Researcher: The target is a PRC-barrel domain-containing protein from Janibacter.

Target sequence: MKGKQMVVPDEGTSRALCRYLGRRVHSTDGRTLGVVADVLADARSGAVQWLVVRVAGMRPRYRTVPVNVSIEVRGRLVVPTSRHMLLAGPPVELGVALTSPDELRLRAHWTTH

Starting minibinder: MSRRVHVGLLFFPPPGVPREEFERRVREEAEEILRRGEFRFLIIAIEDEETRRPEYFERIELD

Modelled complex:
């Protein structure tokens, strides 16, 4: 018997999750940064805005990446940052909604590097 | 005015924890997140250790 039954609420949500969730994330130099662990979309439009990355390593650390800096290369997501710069960004926990100040801090971080 | 975003969460099983126990922990954590009142439901998935792909998708909501 297969495991737990999958329930997907709508086609747009399903496409966003299939496109991003679980995708490996690499820096532009090809090094592994982590895996997408959360996909955050605008509540009104449904457009994906942020990807939460579980940073490679033994400890569970999460950092948020704007989707618009990522590109898909050979089935992987590539982001123009290094592991150190990614870890220097604002930390986040899974399942926490982003407030307007959170998004401002994230935008500032990603603009300066 | 804060934005509300749709959440899809991927959980990573630690080595040596039985799958059924881990699934229970994930559900408890998802329900805890939902009790904060910022989301109506969550879609969760668990990484398969062999394939490294999200598996076991479930929609969770309170009530």

All structures and binding outcomes here are computed predictions, not measurements.

Binder Leu10 rests against target Leu21 and Ala37 and shares a backbone hydrogen bond with Ala37. Hypothetically, would L10E make binding worse or better?

Modeller: Worse, by prediction, with no reliable placement on the target. Glutamate probably brings a poorly tolerated charge to a nonpolar patch.

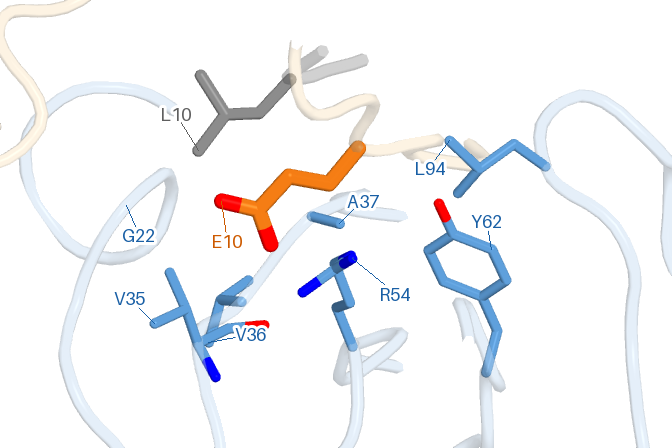
L10E overlaid on the earlier pose, with the old side chain gray, the new one orange and target residues, including Val35 and Ala37, blue. These views use one predicted model apiece and draw its polar contacts as dashes; the text counts only contacts that most of the models share.

Researcher: Binder Leu9 lies against target Asp38, Leu94 and Gly95, while binder Tyr56 grazes target Lys4. What happens if we go with L9E and Y56L?

Modeller: Predicted binding gets weaker, and the pose is uncertain. Glu9 might repel target Asp38, though either mutation could be responsible.

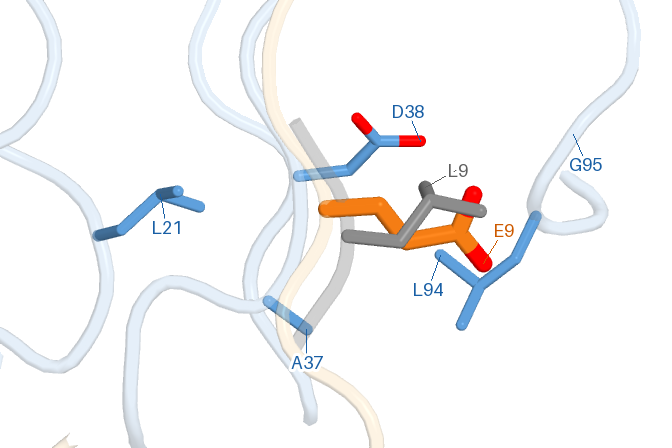
L9E with target Asp38, Leu94 and Gly95.

Researcher: Binder Gly8 lightly contacts target Leu17, Leu21 and Ala37 through Val39; binder Arg36 brushes target Gly95 and Val96. Would swapping in G8I and R36Y improve our hit?

Modeller: No, it is a predicted setback, without a dependable pose. Isoleucine may crowd a space that suits glycine, but R36Y could also contribute.

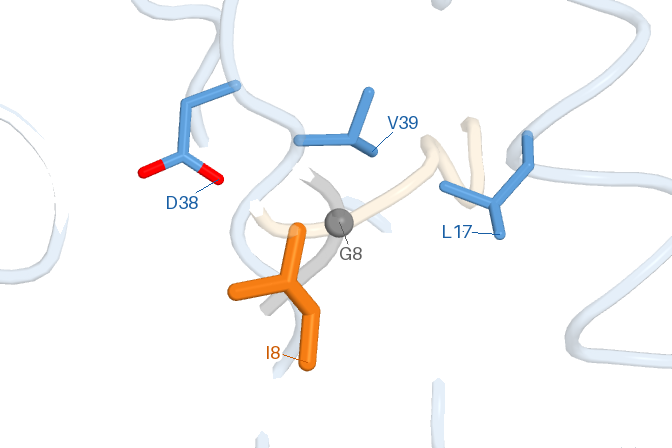
G8I overlaid on the earlier pose, with target Leu17, Asp38 and Val39.

Researcher: Binder Arg52 and Tyr56 only just reach target Gly22 and Lys4, respectively. Should R52E and Y56F go into affinity maturation?

Modeller: No, they are predicted to undermine binding. No clear binding mode emerges, and those faint original contacts don't explain the loss.

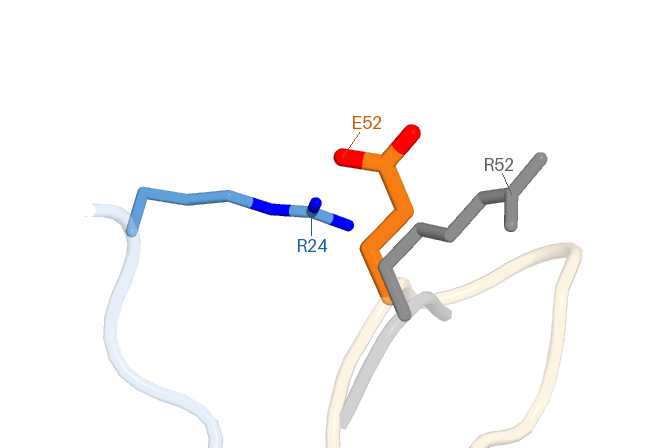
R52E with target Arg24.

Researcher: Binder Arg3 forms a salt bridge with target Asp42, and binder Phe12 covers target Val35, Ala37 and Arg54. Which direction does affinity move with R3G and F12E?

Modeller: Downward, as modelled, and the placement is unreliable. Losing the salt bridge, replacing an aromatic ring with a charge, or both could account for it.

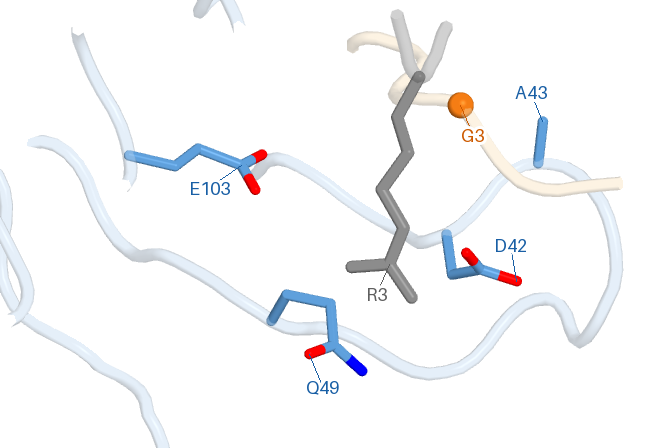
R3G with target Asp42, Ala43, Gln49 and Glu103.

Researcher: Binder Gly8 skims the target around Leu17 and Val39, and binder Glu38 leans on target Ala97. How does a design with G8K and E38M compare with the best design so far?

Modeller: It is predicted to bind more weakly, with no trustworthy pose. Crowding at position 8 is again plausible, though not separable from the other mutation. The starting design stays.

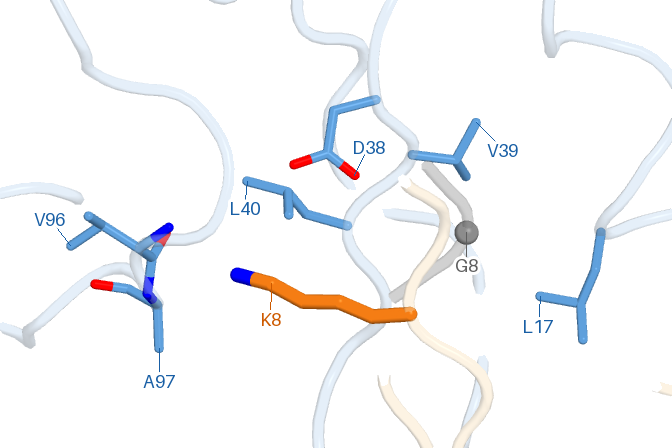
G8K with target residues including Leu17, Asp38 and Val39.

Researcher: Arg4, on the binder's first strand, makes only glancing contact with target Ala41, Asp42 and Ala43. Would R4L make binding worse or better?

Modeller: Better, by prediction, so it is carried forward. Leu4 settles against target Gln49, Trp50, Leu98 and Glu103. The nonpolar surfaces of Trp50 and Leu98 probably suit leucine better than a charged arginine.

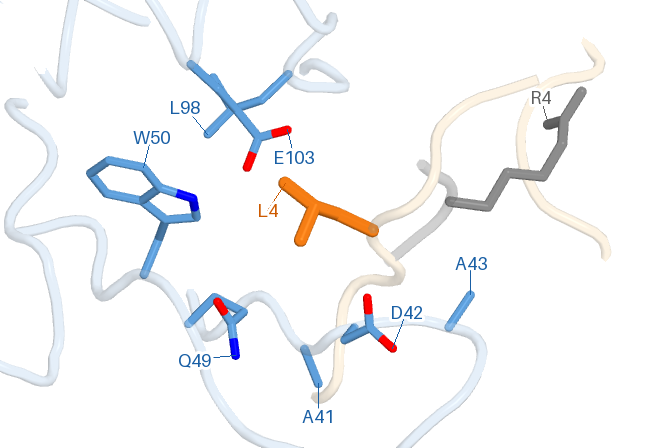
R4L with target residues including Gln49, Trp50, Leu98 and Glu103.

Researcher: On the same strand, Val7 contacts target Thr13, Leu17 and Val39, pairing its backbone with Val39. What happens with V7A?

Modeller: Modelled binding weakens and the pose becomes uncertain, so Val7 stays. Alanine likely fills less of the space, and it favors strand structure less than valine does.

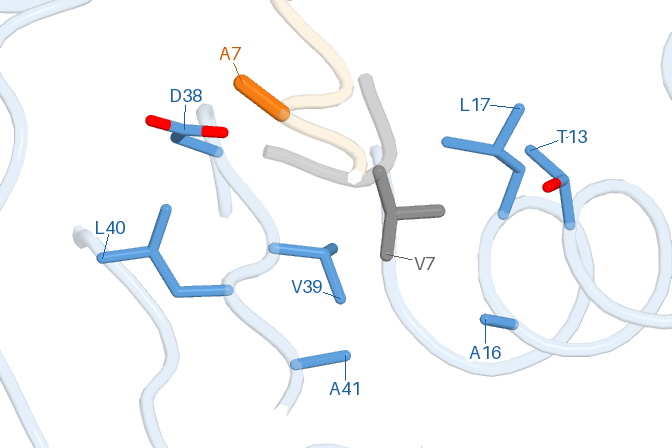
V7A with target residues including Thr13, Leu17 and Val39.

Researcher: Binder Leu4 now sits against target Gln49, Trp50, Leu98 and Glu103. Would L4W improve on the best design so far?

Modeller: Yes, it is a predicted improvement, and it is kept. Trp4 holds those partners and adds target Ala41 and Asp42. Its broad ring probably fills the site more fully, outweighing the contacts lost between binder Val5 and target Ala41, and binder Ile43 and target Pro9.

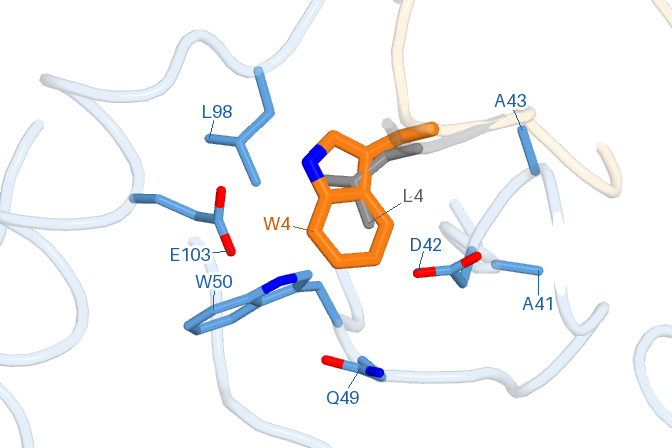
L4W with target residues including Ala41, Asp42, Trp50 and Leu98.

Researcher: Binder Val7 now touches target Thr13, Ala16, Leu17 and Val39, retaining its backbone bond. Should V7S go into affinity maturation?

Modeller: No, it is predicted to undermine binding severely. Ser7 scarcely reaches target Leu17 and Val39, and the backbone bond disappears. Binder His6 and Phe11 also lose packing, despite gains elsewhere around target Gly95 and Ala97. As with alanine, the likely problem is too little nonpolar bulk.

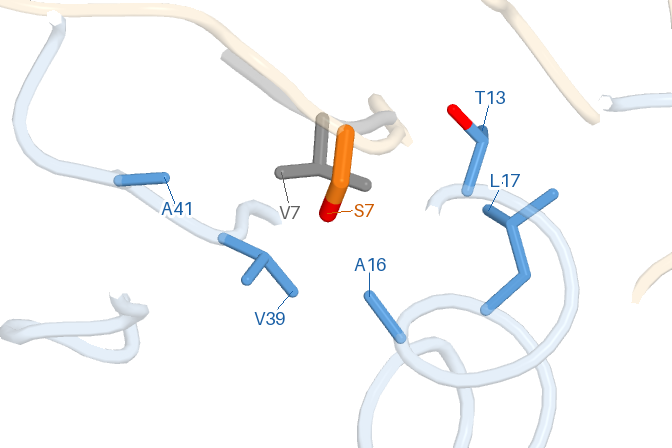
V7S with target Thr13, Ala16, Leu17, Val39 and Ala41.

Researcher: Phe39, in a binder loop, rests on target Ala97; Phe41, on the binder's second strand, has no lasting target contact. Which way does affinity move with F39L and F41T?

Modeller: Upward, as computed, and both are retained. Neither new residue steadily touches the target. Binder His6 gains a hydrogen bond to the backbone of target Val96, but binder Val7 and Glu38 lose target Ala16 and Ala97, respectively, and binder Arg3 nears the like-charged target Arg107. The benefit may be indirect; these contacts don't clearly explain it.

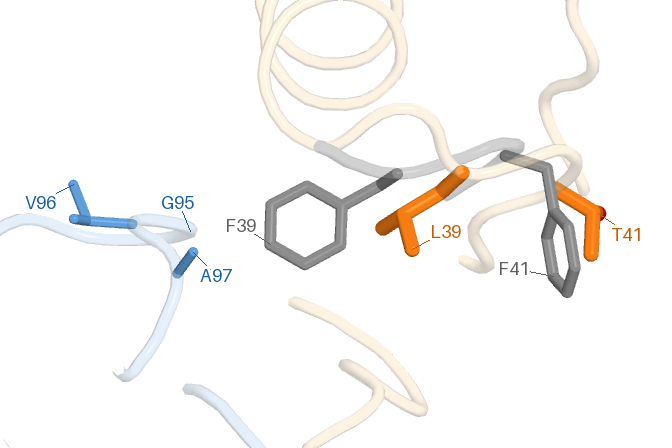
F39L and F41T with target Gly95, Val96 and Ala97.

Researcher: Binder Leu9 still meets target Asp38, Leu94 and Gly95, while Glu31 on the binder's helix grazes target Lys2. How does a design with L9A and E31N compare?

Modeller: It is predicted to bind far more weakly. Ala9 only brushes target Leu21, Ala37 and Asp38, and Asn31 has no stable partner on the target. Binder Val5 regains target Ala41, but binder Glu47 loses its salt bridge to target Arg24, and binder Pro54 leaves target Gly22. Lost leucine packing would also fit L9E, although neither design isolates position 9.

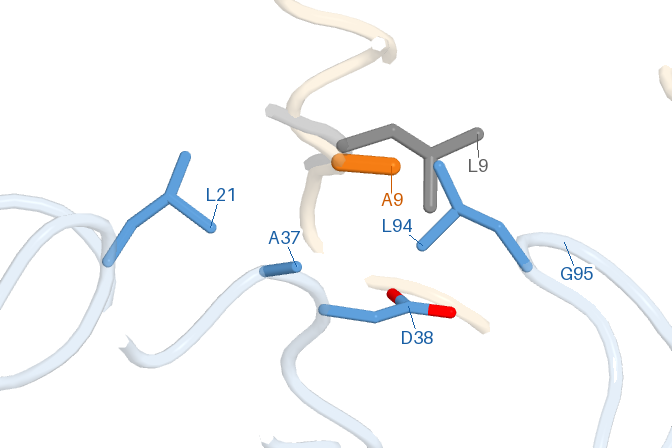
L9A with target residues including Asp38, Leu94 and Gly95.

Researcher: Binder Trp4 occupies the site around target Trp50 and hydrogen-bonds to target Glu103. Binder Phe12 spans target Val35, Ala37 and Arg54. Would W4Y with F12M make binding worse or better?

Modeller: Worse, by prediction. Tyr4 keeps tryptophan's partners and adds a hydrogen bond to target Trp50, and binder Val5 and His6 gain contacts. Met12, however, retains only target Arg54. That suggests the missing phenylalanine ring is the cost, without clearing W4Y.

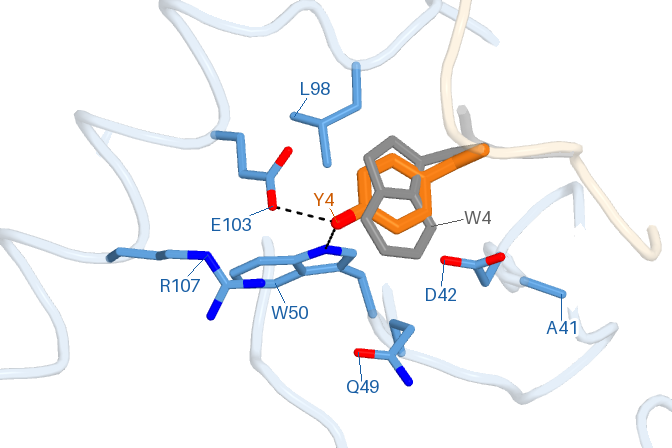
W4Y with target residues including Trp50, Leu98 and Glu103.

Researcher: Binder Leu10 still contacts target Leu21 and Ala37, with its backbone bonded to Ala37. Would L10E improve our hit in this newer background?

Modeller: No, it is a large predicted setback, again without a reliable pose. The changes elsewhere apparently don't make this nonpolar patch hospitable to glutamate.

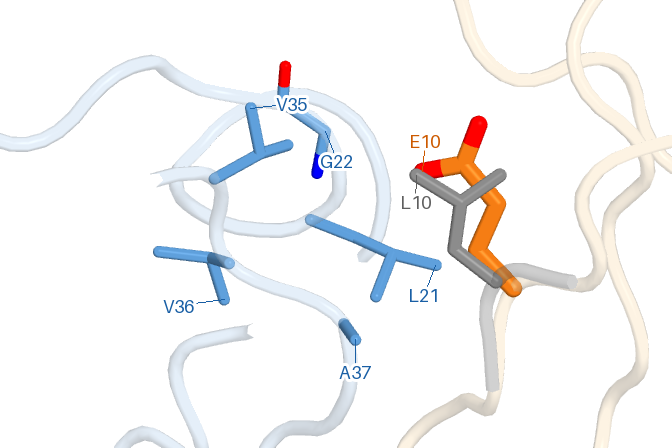
L10E with target residues including Leu21, Val35 and Ala37.

Researcher: Binder Phe11 lies on target Leu94, and binder loop residue Arg52 hydrogen-bonds through its backbone to target Arg24. Should F11I and R52Y go into affinity maturation?

Modeller: No, predicted binding falls sharply, and the pose shifts. Ile11 still meets target Leu94, but Tyr52 makes no persistent contact. Although binder His6 and Ile43 gain interactions, binder Phe12 and Ile33 lose packing, and binder Glu47 loses its bridge to target Arg24. Either mutation might be unsettling the wider interface.

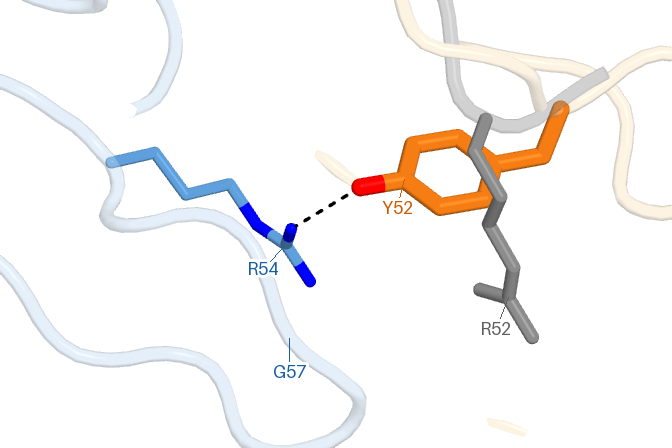
R52Y with target Arg54 and Gly57, the old binder overlaid on the new pose.

Researcher: Binder Pro13 has no consistent target contact, and Ala45, on the binder's second strand, just reaches target Leu21. Which direction does affinity move with P13K and A45M?

Modeller: Upward, as modelled, so both are kept. Met45 nestles against target Leu21, while Lys13 finds no steady target partner. Binder His6 gains a hydrogen bond to the backbone of target Gly95, binder Val7 meets target Ala41, and binder Glu49 forms a salt bridge with target Arg54. Methionine's longer nonpolar reach plausibly helps, but so might freeing the backbone from proline.

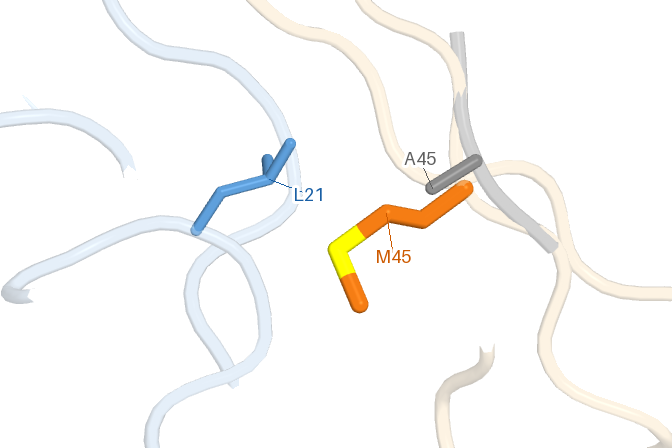
A45M with target Leu21.

Researcher: Binder Leu10 now touches target Ala37 and keeps their backbone bond. How does L10I compare with the best design so far?

Modeller: It is predicted to bind more weakly, so Leu10 stays. Ile10 keeps both interactions and adds target Leu21, so the contacts don't explain the drop. Branching closer to the backbone may fit less comfortably.

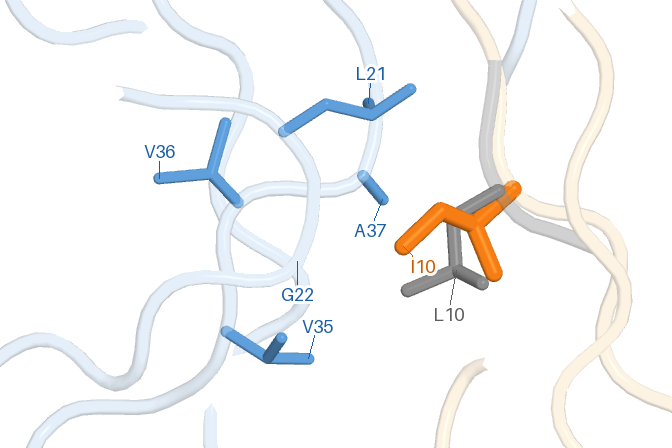
L10I with target residues including Leu21, Val35 and Ala37.

Researcher: Which design is best overall?

Modeller: The one carrying R4W, P13K, F39L, F41T and A45M. It is predicted to bind far better than the starting design, with a confidently modelled interface.

Its sequence: MSRWVHVGLLFFKPPGVPREEFERRVREEAEEILRRGELRTLIIMIEDEETRRPEYFERIELD

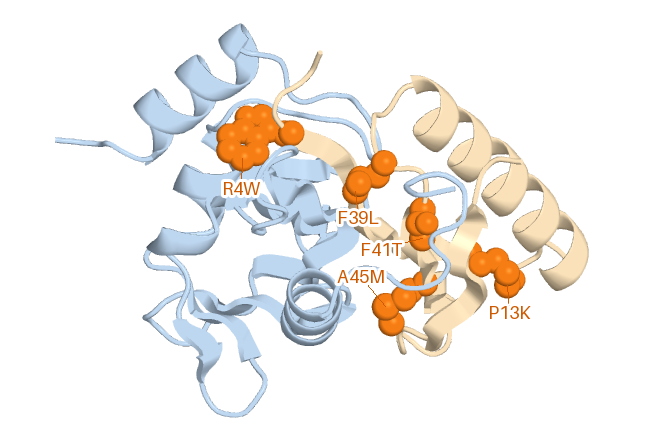
The whole final complex, with the target pale blue, the binder pale orange and side chains that differ from the start as orange spheres.

Researcher: What does this target want from a binder?

Modeller: The predictions favor a binder strand whose backbone pairs with target Ala37, Val39 and Ala41. Position 4 does best with a large, mostly nonpolar side chain against target Trp50 and Leu98: tryptophan beats leucine, which beats arginine.

Further along the binder, they favor Val7 against target Val39, Leu9 against target Leu94, Leu10 against target Ala37, and an aromatic Phe12 over target Val35, with glycine at position 8. Binder Met45 adds nonpolar contact with target Leu21. The evidence for positions 8, 9, 12 and 45 comes only from paired mutations.

Polar contacts accompany that core in the model. Binder His6 hydrogen-bonds to target Asp38, Gly95 and Val96. Salt bridges join binder Arg3 to target Asp42 and Glu103, binder Glu47 to target Arg24, and binder Glu49 to target Arg54.

The predictions argue against shrinking binder Val7 or replacing Leu10 with glutamate or even isoleucine. More tentatively, they disfavor bulk at position 8, and smaller or acidic side chains at positions 9 and 12.